Biochemist: What is the target, and where is its site?

Structural biologist: It is the sulfur carrier subunit of molybdopterin synthase. The site covers a face of strands, loops and short helices, along with the C-terminal tail.

Biochemist: The target sequence is MQVTVLYFGMLKDLFPDERQPIELADGETVAGLLRLSQEHASKQSDVWMALAVAVNREYAGVDTVLKDGDEVALLPPVSGGCEVVV

The starting binder, a three-helix minibinder, is GLAEARRFLAEIRERNEYFIRRYREFAADPDPDRDEVEALAREMVEYARESEREMKRRIRELGSADRRELLREMKRHWRKFSKEMVEVAFKLM

Computed backbone of the complex, before any changes:
């Protein structure tokens, strides 16, 4: 399946547009996509290890299953959410 | 107790308002400084880690009724700022 990955601000310089959309195995999750993004990053930093994901313009948890045609944005986390207080 | 946890949530709200304001300024800038955009993202990541640890500690100290009330307030807070952050982030993508 294919997803479109959008990169916040400075992340565009690390991921050339030619790698979008990204082909994923059926049933792949947000967690799997984050691991893949970290493996392809040319720069290791704390920002990469703590990025959050919005699926179709809504923040999504790591267990969210991705579907063909999903729009996936990597962006900074927002503090004070119920899900992050576990 | 609950009053202290509410004050800490207010601190988180002020910090999120600051982050959103800064990103809106970047979105309005035709040529924003990429190092400053990255530095702000790093601040958000670090603050998210710090505030999560502190809020977890404060929630453990609450009884069940107070915990439920605080979590309702946090849910409203989350809905507001997650929407605002997605909105400004897409202007920067």
């Amino acid at each position: 399946m294919q997803v479109t990955v959008l990169y916040f601000g400075m992340l565009k310089d690390l991921f050339p547009d030619e790698r979008q959309p990204i082909e994923l195995a059926d049933g792949e999750t947000v967690a799997g996509l984050l691991r893949l993004s970290q493996e392809h990053a040319s720069k290791q930093s704390d920002v990469w290890m703590a990025l959050a994901v919005a699926v179709n313009r809504e923040y999504a948890g790591v267990d969210t299953v991705l579907k063909d045609g999903d729009e996936v944005a990597l962006l900074p986390p927002v503090s004070g959410g119920c899900e992050v207080v576990v | 107790g609950l009053a202290e946890a509410r004050r800490f949530l207010a601190e988180i709200r002020e910090r999120n308002e600051y982050f959103i304001r800064r990103y809106r300024e970047f979105a309005a800038d035709p040529d924003p400084d990429r190092d400053e955009v990255e530095a702000l993202a790093r601040e958000m990541v670090e603050y998210a880690r710090e505030s999560e640890r502190e809020m977890k500690r404060r929630i453990r100290e609450l009884g069940s009724a107070d915990r439920r009330e605080l979590l309702r307030e946090m849910k409203r807070h989350w809905r507001k700022f997650s929407k605002e952050m997605v909105e400004v982030a897409f202007k920067l993508m």

Structural biologist: All structures and outcomes here are a model's predictions, and real binding may differ. Each trial is compared with the template, the best design so far.

Biochemist: The first trial changes the binder's last residue, Met93 to Gln.

Structural biologist: It is predicted to bind worse. Methionine lies against the target's Leu6, Tyr7, Phe8 and Ala73, and its backbone hydrogen bonds to Lys12. Glutamine only grazes Phe8, probably because a polar amide suits this greasy patch poorly.

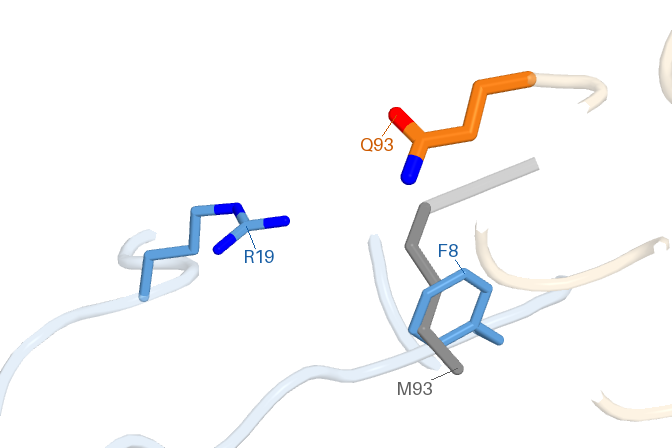
Met93 to Gln near target Phe8 and Arg19, with the old side chain gray, the new one orange and target residues blue. Only one of the repeated predictions is pictured each time, with dashes for its possible hydrogen bonds; the text follows the consensus of the predictions, so the two can differ.

Biochemist: What about Trp78 to Phe with Phe90 to Glu, in helix 3?

Structural biologist: The pair comes out far behind in the prediction, with no reliable placement on the target. Trp78 rests on the target's Tyr59, Val78 and Gly81, and Phe90 on Leu6, Arg57, Glu71 and Ala73. Shrinking one ring or replacing the other with a charge could each be costly.

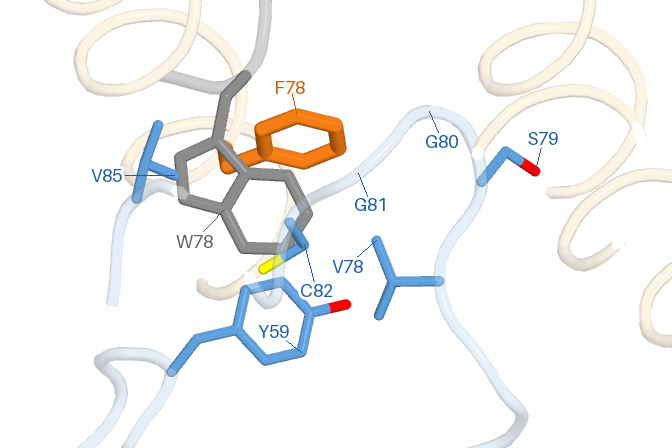
Trp78 to Phe, with target Tyr59 and Val78 to Cys82.

Biochemist: And Ala48 to Ile in helix 2, with Phe81 to Ile in helix 3?

Structural biologist: That design is much less likely to bind, by the model, and its docking is uncertain. Ala48 sits against the target's Pro77, where a branched side chain may not fit, while Phe81 just brushes Val78. Neither mutation is isolated.

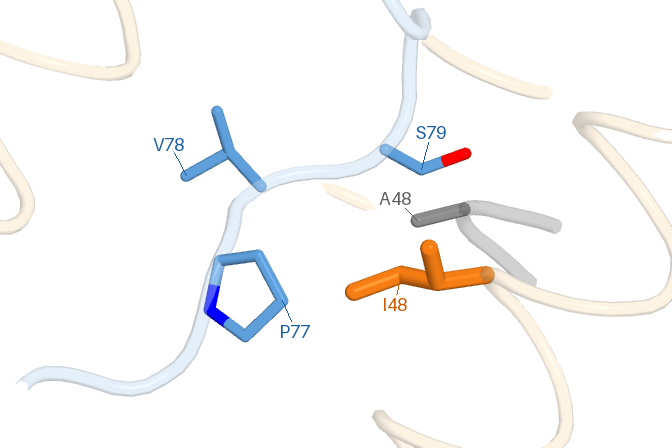
Ala48 to Ile, with target Pro77, Val78 and Ser79.

Biochemist: How does Arg42 to Trp, in helix 2, fare with Phe81 to Thr?

Structural biologist: It comes out about level in the prediction. Tryptophan keeps arginine's contact with the target's Val47 and adds Asp46, and threonine settles against Val78. Binder His77 loses its contacts with the tail, so gains and losses may cancel. The template stays.

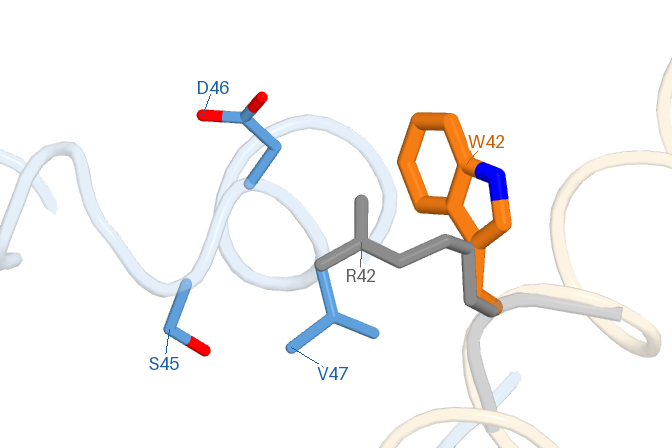
Arg42 to Trp, with target Ser45, Asp46 and Val47.

Biochemist: Take Arg34 to Lys with Met44 to Phe, both in helix 2.

Structural biologist: Predicted binding is far worse, and no trustworthy complex emerges. Arg34 forms a salt bridge with the target's Asp13, and Met44 leans on Pro76. Lysine retains the charge, so I suspect the rigid ring, though the pair cannot prove it.

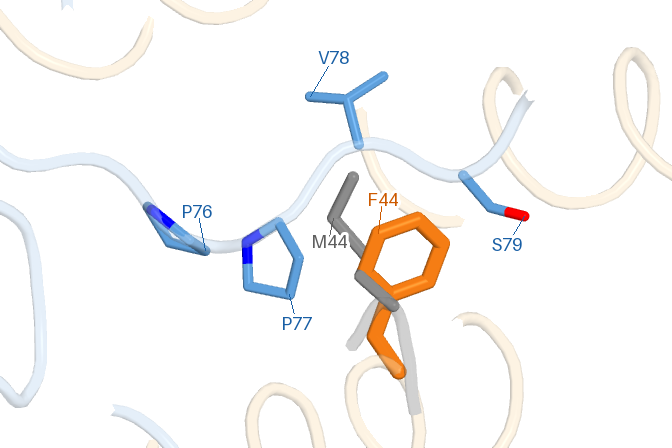
Met44 to Phe, with target Pro76 to Ser79.

Biochemist: What does Arg42 to Leu do alone?

Structural biologist: The design is about as likely to bind, by the model, and the template stands. Leucine touches the target's Val47 just as arginine does, suggesting that the charge matters little here.

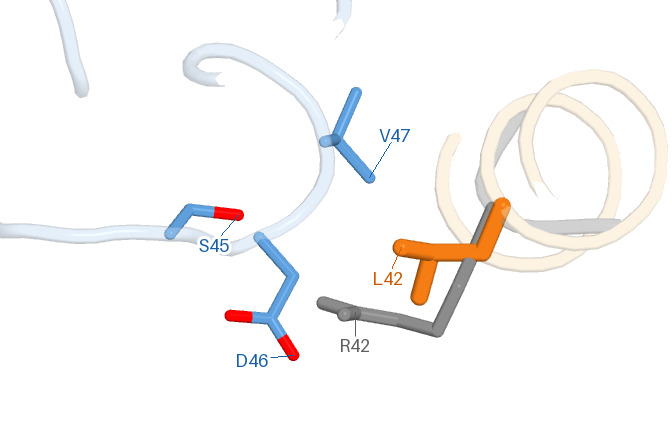
Arg42 to Leu, with target Ser45, Asp46 and Val47.

Biochemist: And Met74 to Phe with Lys75 to Arg, in helix 3?

Structural biologist: They fall far behind in the prediction, leaving the binder's position unresolved. Met74 lies along Gly80 and Val85 of the target's tail, while Lys75 hardly reaches Cys82. A stiff ring might crowd the tail, but arginine could also contribute.

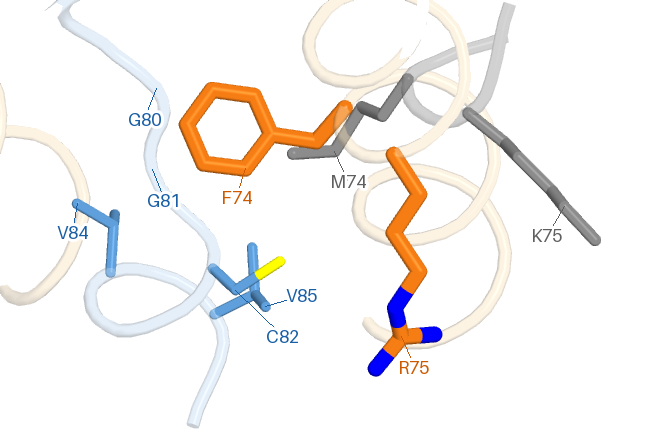
Met74 to Phe and Lys75 to Arg, with target Gly80, Gly81, Cys82, Val84 and Val85.

Biochemist: In helix 2, what of Glu38 to Ile with Arg49 to Val?

Structural biologist: Predicted binding is essentially unchanged, so neither is kept. Position 38 trades the target's Met10 for Leu11, and position 49 stays marginal, skimming Ala50. Binder Ser51 gains a hydrogen bond to Ser79 without evident benefit.

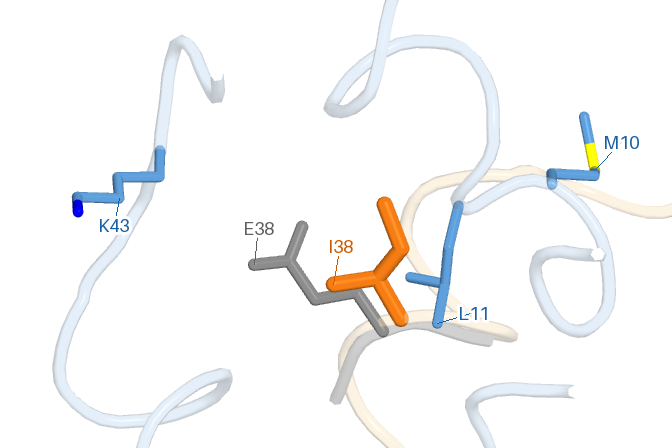
Glu38 to Ile, with target Met10, Leu11 and Lys43.

Biochemist: How about Val37 to Tyr in helix 2, with Met74 to Leu?

Structural biologist: This design is less likely to bind, by the model. Tyrosine presses on the target's Met10, which valine scarcely reaches, but leucine exchanges Gly80 and Val85 for Cys82. Binder Ile12 also loses Gly80. A looser hold on the tail may be the cost, though either mutation could be responsible.

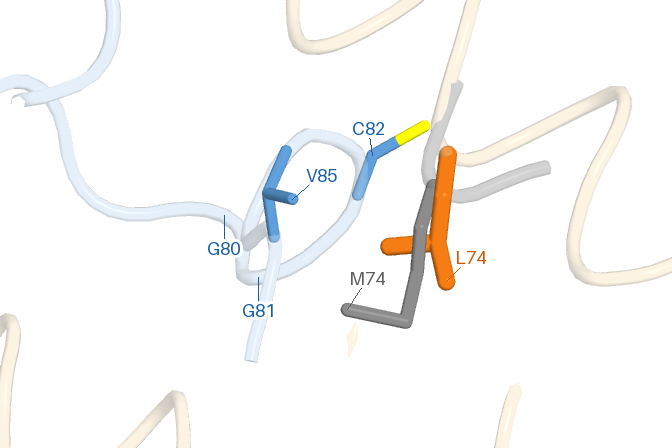
Met74 to Leu, with target Gly80, Gly81, Cys82 and Val85.

Biochemist: What happens with Ser82 to Leu and Ala89 to Gly, in helix 3?

Structural biologist: The pair is predicted to bind far worse, with no dependable pose. Ser82 sits against the target's Tyr59, and Ala89 against Phe8. Leucine may be too bulky, while glycine removes a methyl group and tends to weaken helices.

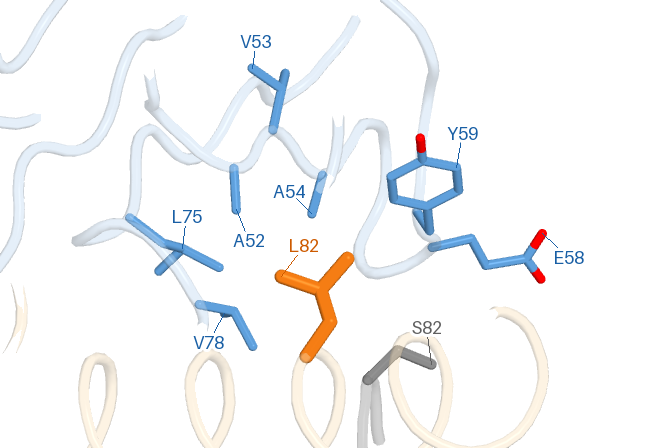
Ser82 to Leu, with target Ala52, Ala54, Tyr59, Leu75 and Val78.

Biochemist: And Glu52 to Phe, in helix 2?

Structural biologist: It comes out ahead in the prediction and becomes the template. Glutamate touches the target's Val84, whereas phenylalanine meets Asp46 and Val85, plausibly a better match for the hydrophobic tail. The binder also shifts: its Val45 reaches the target's Leu14 and Phe15, and its Arg34 gives up the salt bridge. The gain may therefore extend beyond the ring.

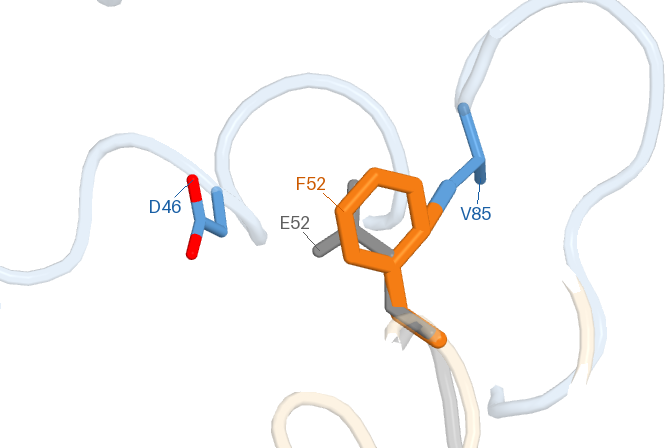
Glu52 to Phe, with target Asp46 and Val85 and the old binder laid onto the new pose.

Biochemist: On that template, what about Phe90 to Leu?

Structural biologist: The model makes it more likely to bind, so it is carried forward. Leucine keeps the target's Ala54 and Arg57 but releases Ala73, which binder Met93 now touches. Binder Met85 gains Val78. Perhaps the smaller side chain lets helix 3 seat better.

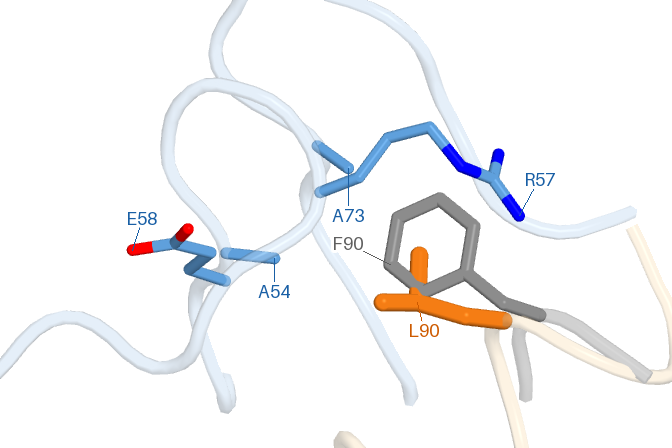
Phe90 to Leu, with target Ala54, Arg57, Glu58 and Ala73.

Biochemist: In the same helix, how do Val86 to Ile and Leu92 to Trp fare?

Structural biologist: They are predicted to bind much worse, and the model cannot place the binder convincingly. Val86 nestles against the target's Tyr59 and Leu75, and Leu92 against Phe8. Both mutations add bulk where space may be short.

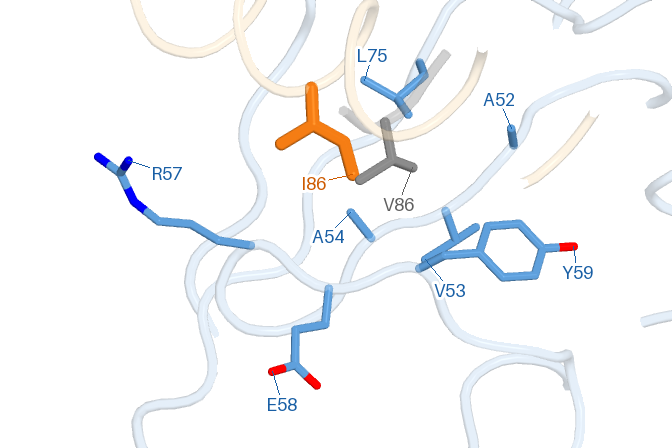
Val86 to Ile, with target Ala54, Arg57, Tyr59 and Leu75.

Biochemist: And Met93 to Leu?

Structural biologist: It comes out behind in the prediction. Leucine holds the target's Phe8 but loses Ala73. Taken with glutamine, this suggests the position needs both a nonpolar side chain and methionine's flexible reach.

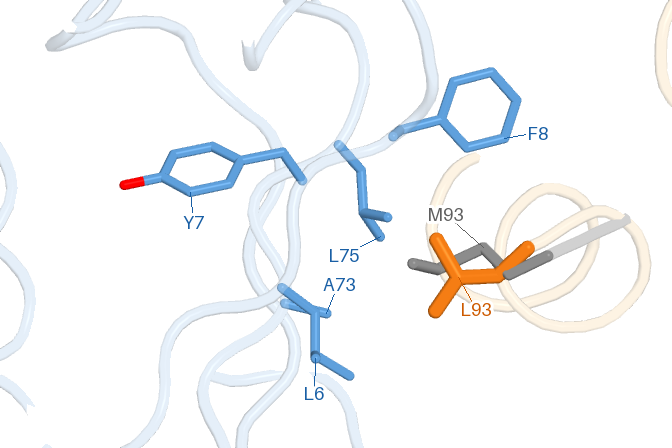
Met93 to Leu, with target Leu6, Tyr7, Phe8, Ala73 and Leu75.

Biochemist: What about Arg49 to Glu with Met85 to Phe, in helix 3?

Structural biologist: Together they are predicted to bind better, and both enter the template. Position 49 keeps the target's Val47 and swaps a hydrogen bond to Gln44 for one to Ser45 and a salt bridge with Lys43. Phenylalanine retains methionine's contacts with Ala52, Pro76 and Val78 and adds Leu75. Charge pairing, fuller packing or both could explain the gain.

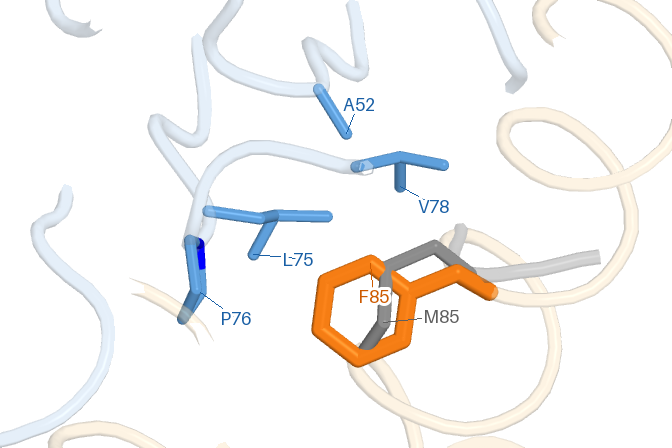
Met85 to Phe, with target Ala52, Leu75, Pro76 and Val78.

Biochemist: And Val37 to Arg with Phe85 to Ala?

Structural biologist: By the model, that is far less likely to bind. Arginine leaves the target's Phe8 for Met10 and a salt bridge with Asp13. Alanine loses Leu75 and Pro76 and only skims Ala52 and Val78. The emptied hydrophobic space is a likely cause, though arginine may share the blame.

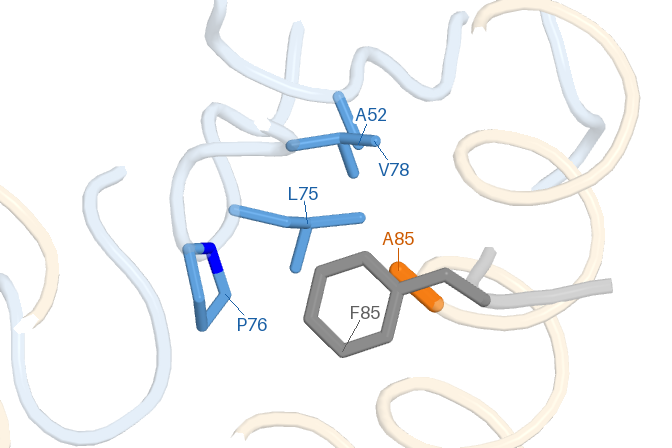
Phe85 to Ala, with target Ala52, Leu75, Pro76 and Val78.

Biochemist: Which design is best overall?

Structural biologist: The one carrying Arg49 to Glu, Glu52 to Phe, Met85 to Phe and Phe90 to Leu. It is predicted to bind far better than the start, with a confidently modelled interface. Its sequence is GLAEARRFLAEIRERNEYFIRRYREFAADPDPDRDEVEALAREMVEYAEESFREMKRRIRELGSADRRELLREMKRHWRKFSKEFVEVALKLM

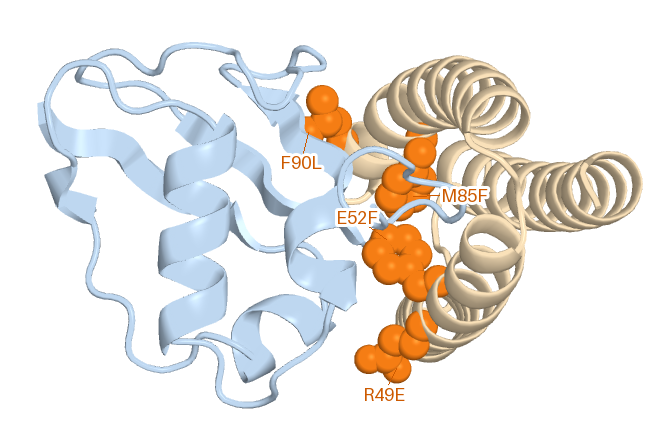
The final complex, with the target pale blue, the binder pale orange and side chains that differ from the start as orange spheres.

Biochemist: So what does this target want from a binder?

Structural biologist: The predictions favor well-fitted hydrophobic side chains. On the binder, that means Phe85 over the target's Leu75 and Pro76, Leu90 beside Ala54, flexible Met93 by Phe8, and Phe52 against Val47 and the tail. Binder Met74 and Trp78 also hold the tail, while Asn16 and Ser51 hydrogen bond to its Ser79. An acidic residue at binder position 49 suits the target's Lys43, and position 42 is tolerant.

They disfavor glutamine or leucine at binder position 93. On the weaker evidence of paired mutations, they also argue against shrinking positions 78, 85 or 89, putting a charge at 90, or adding bulk at 44, 48, 74, 82, 86 or 92.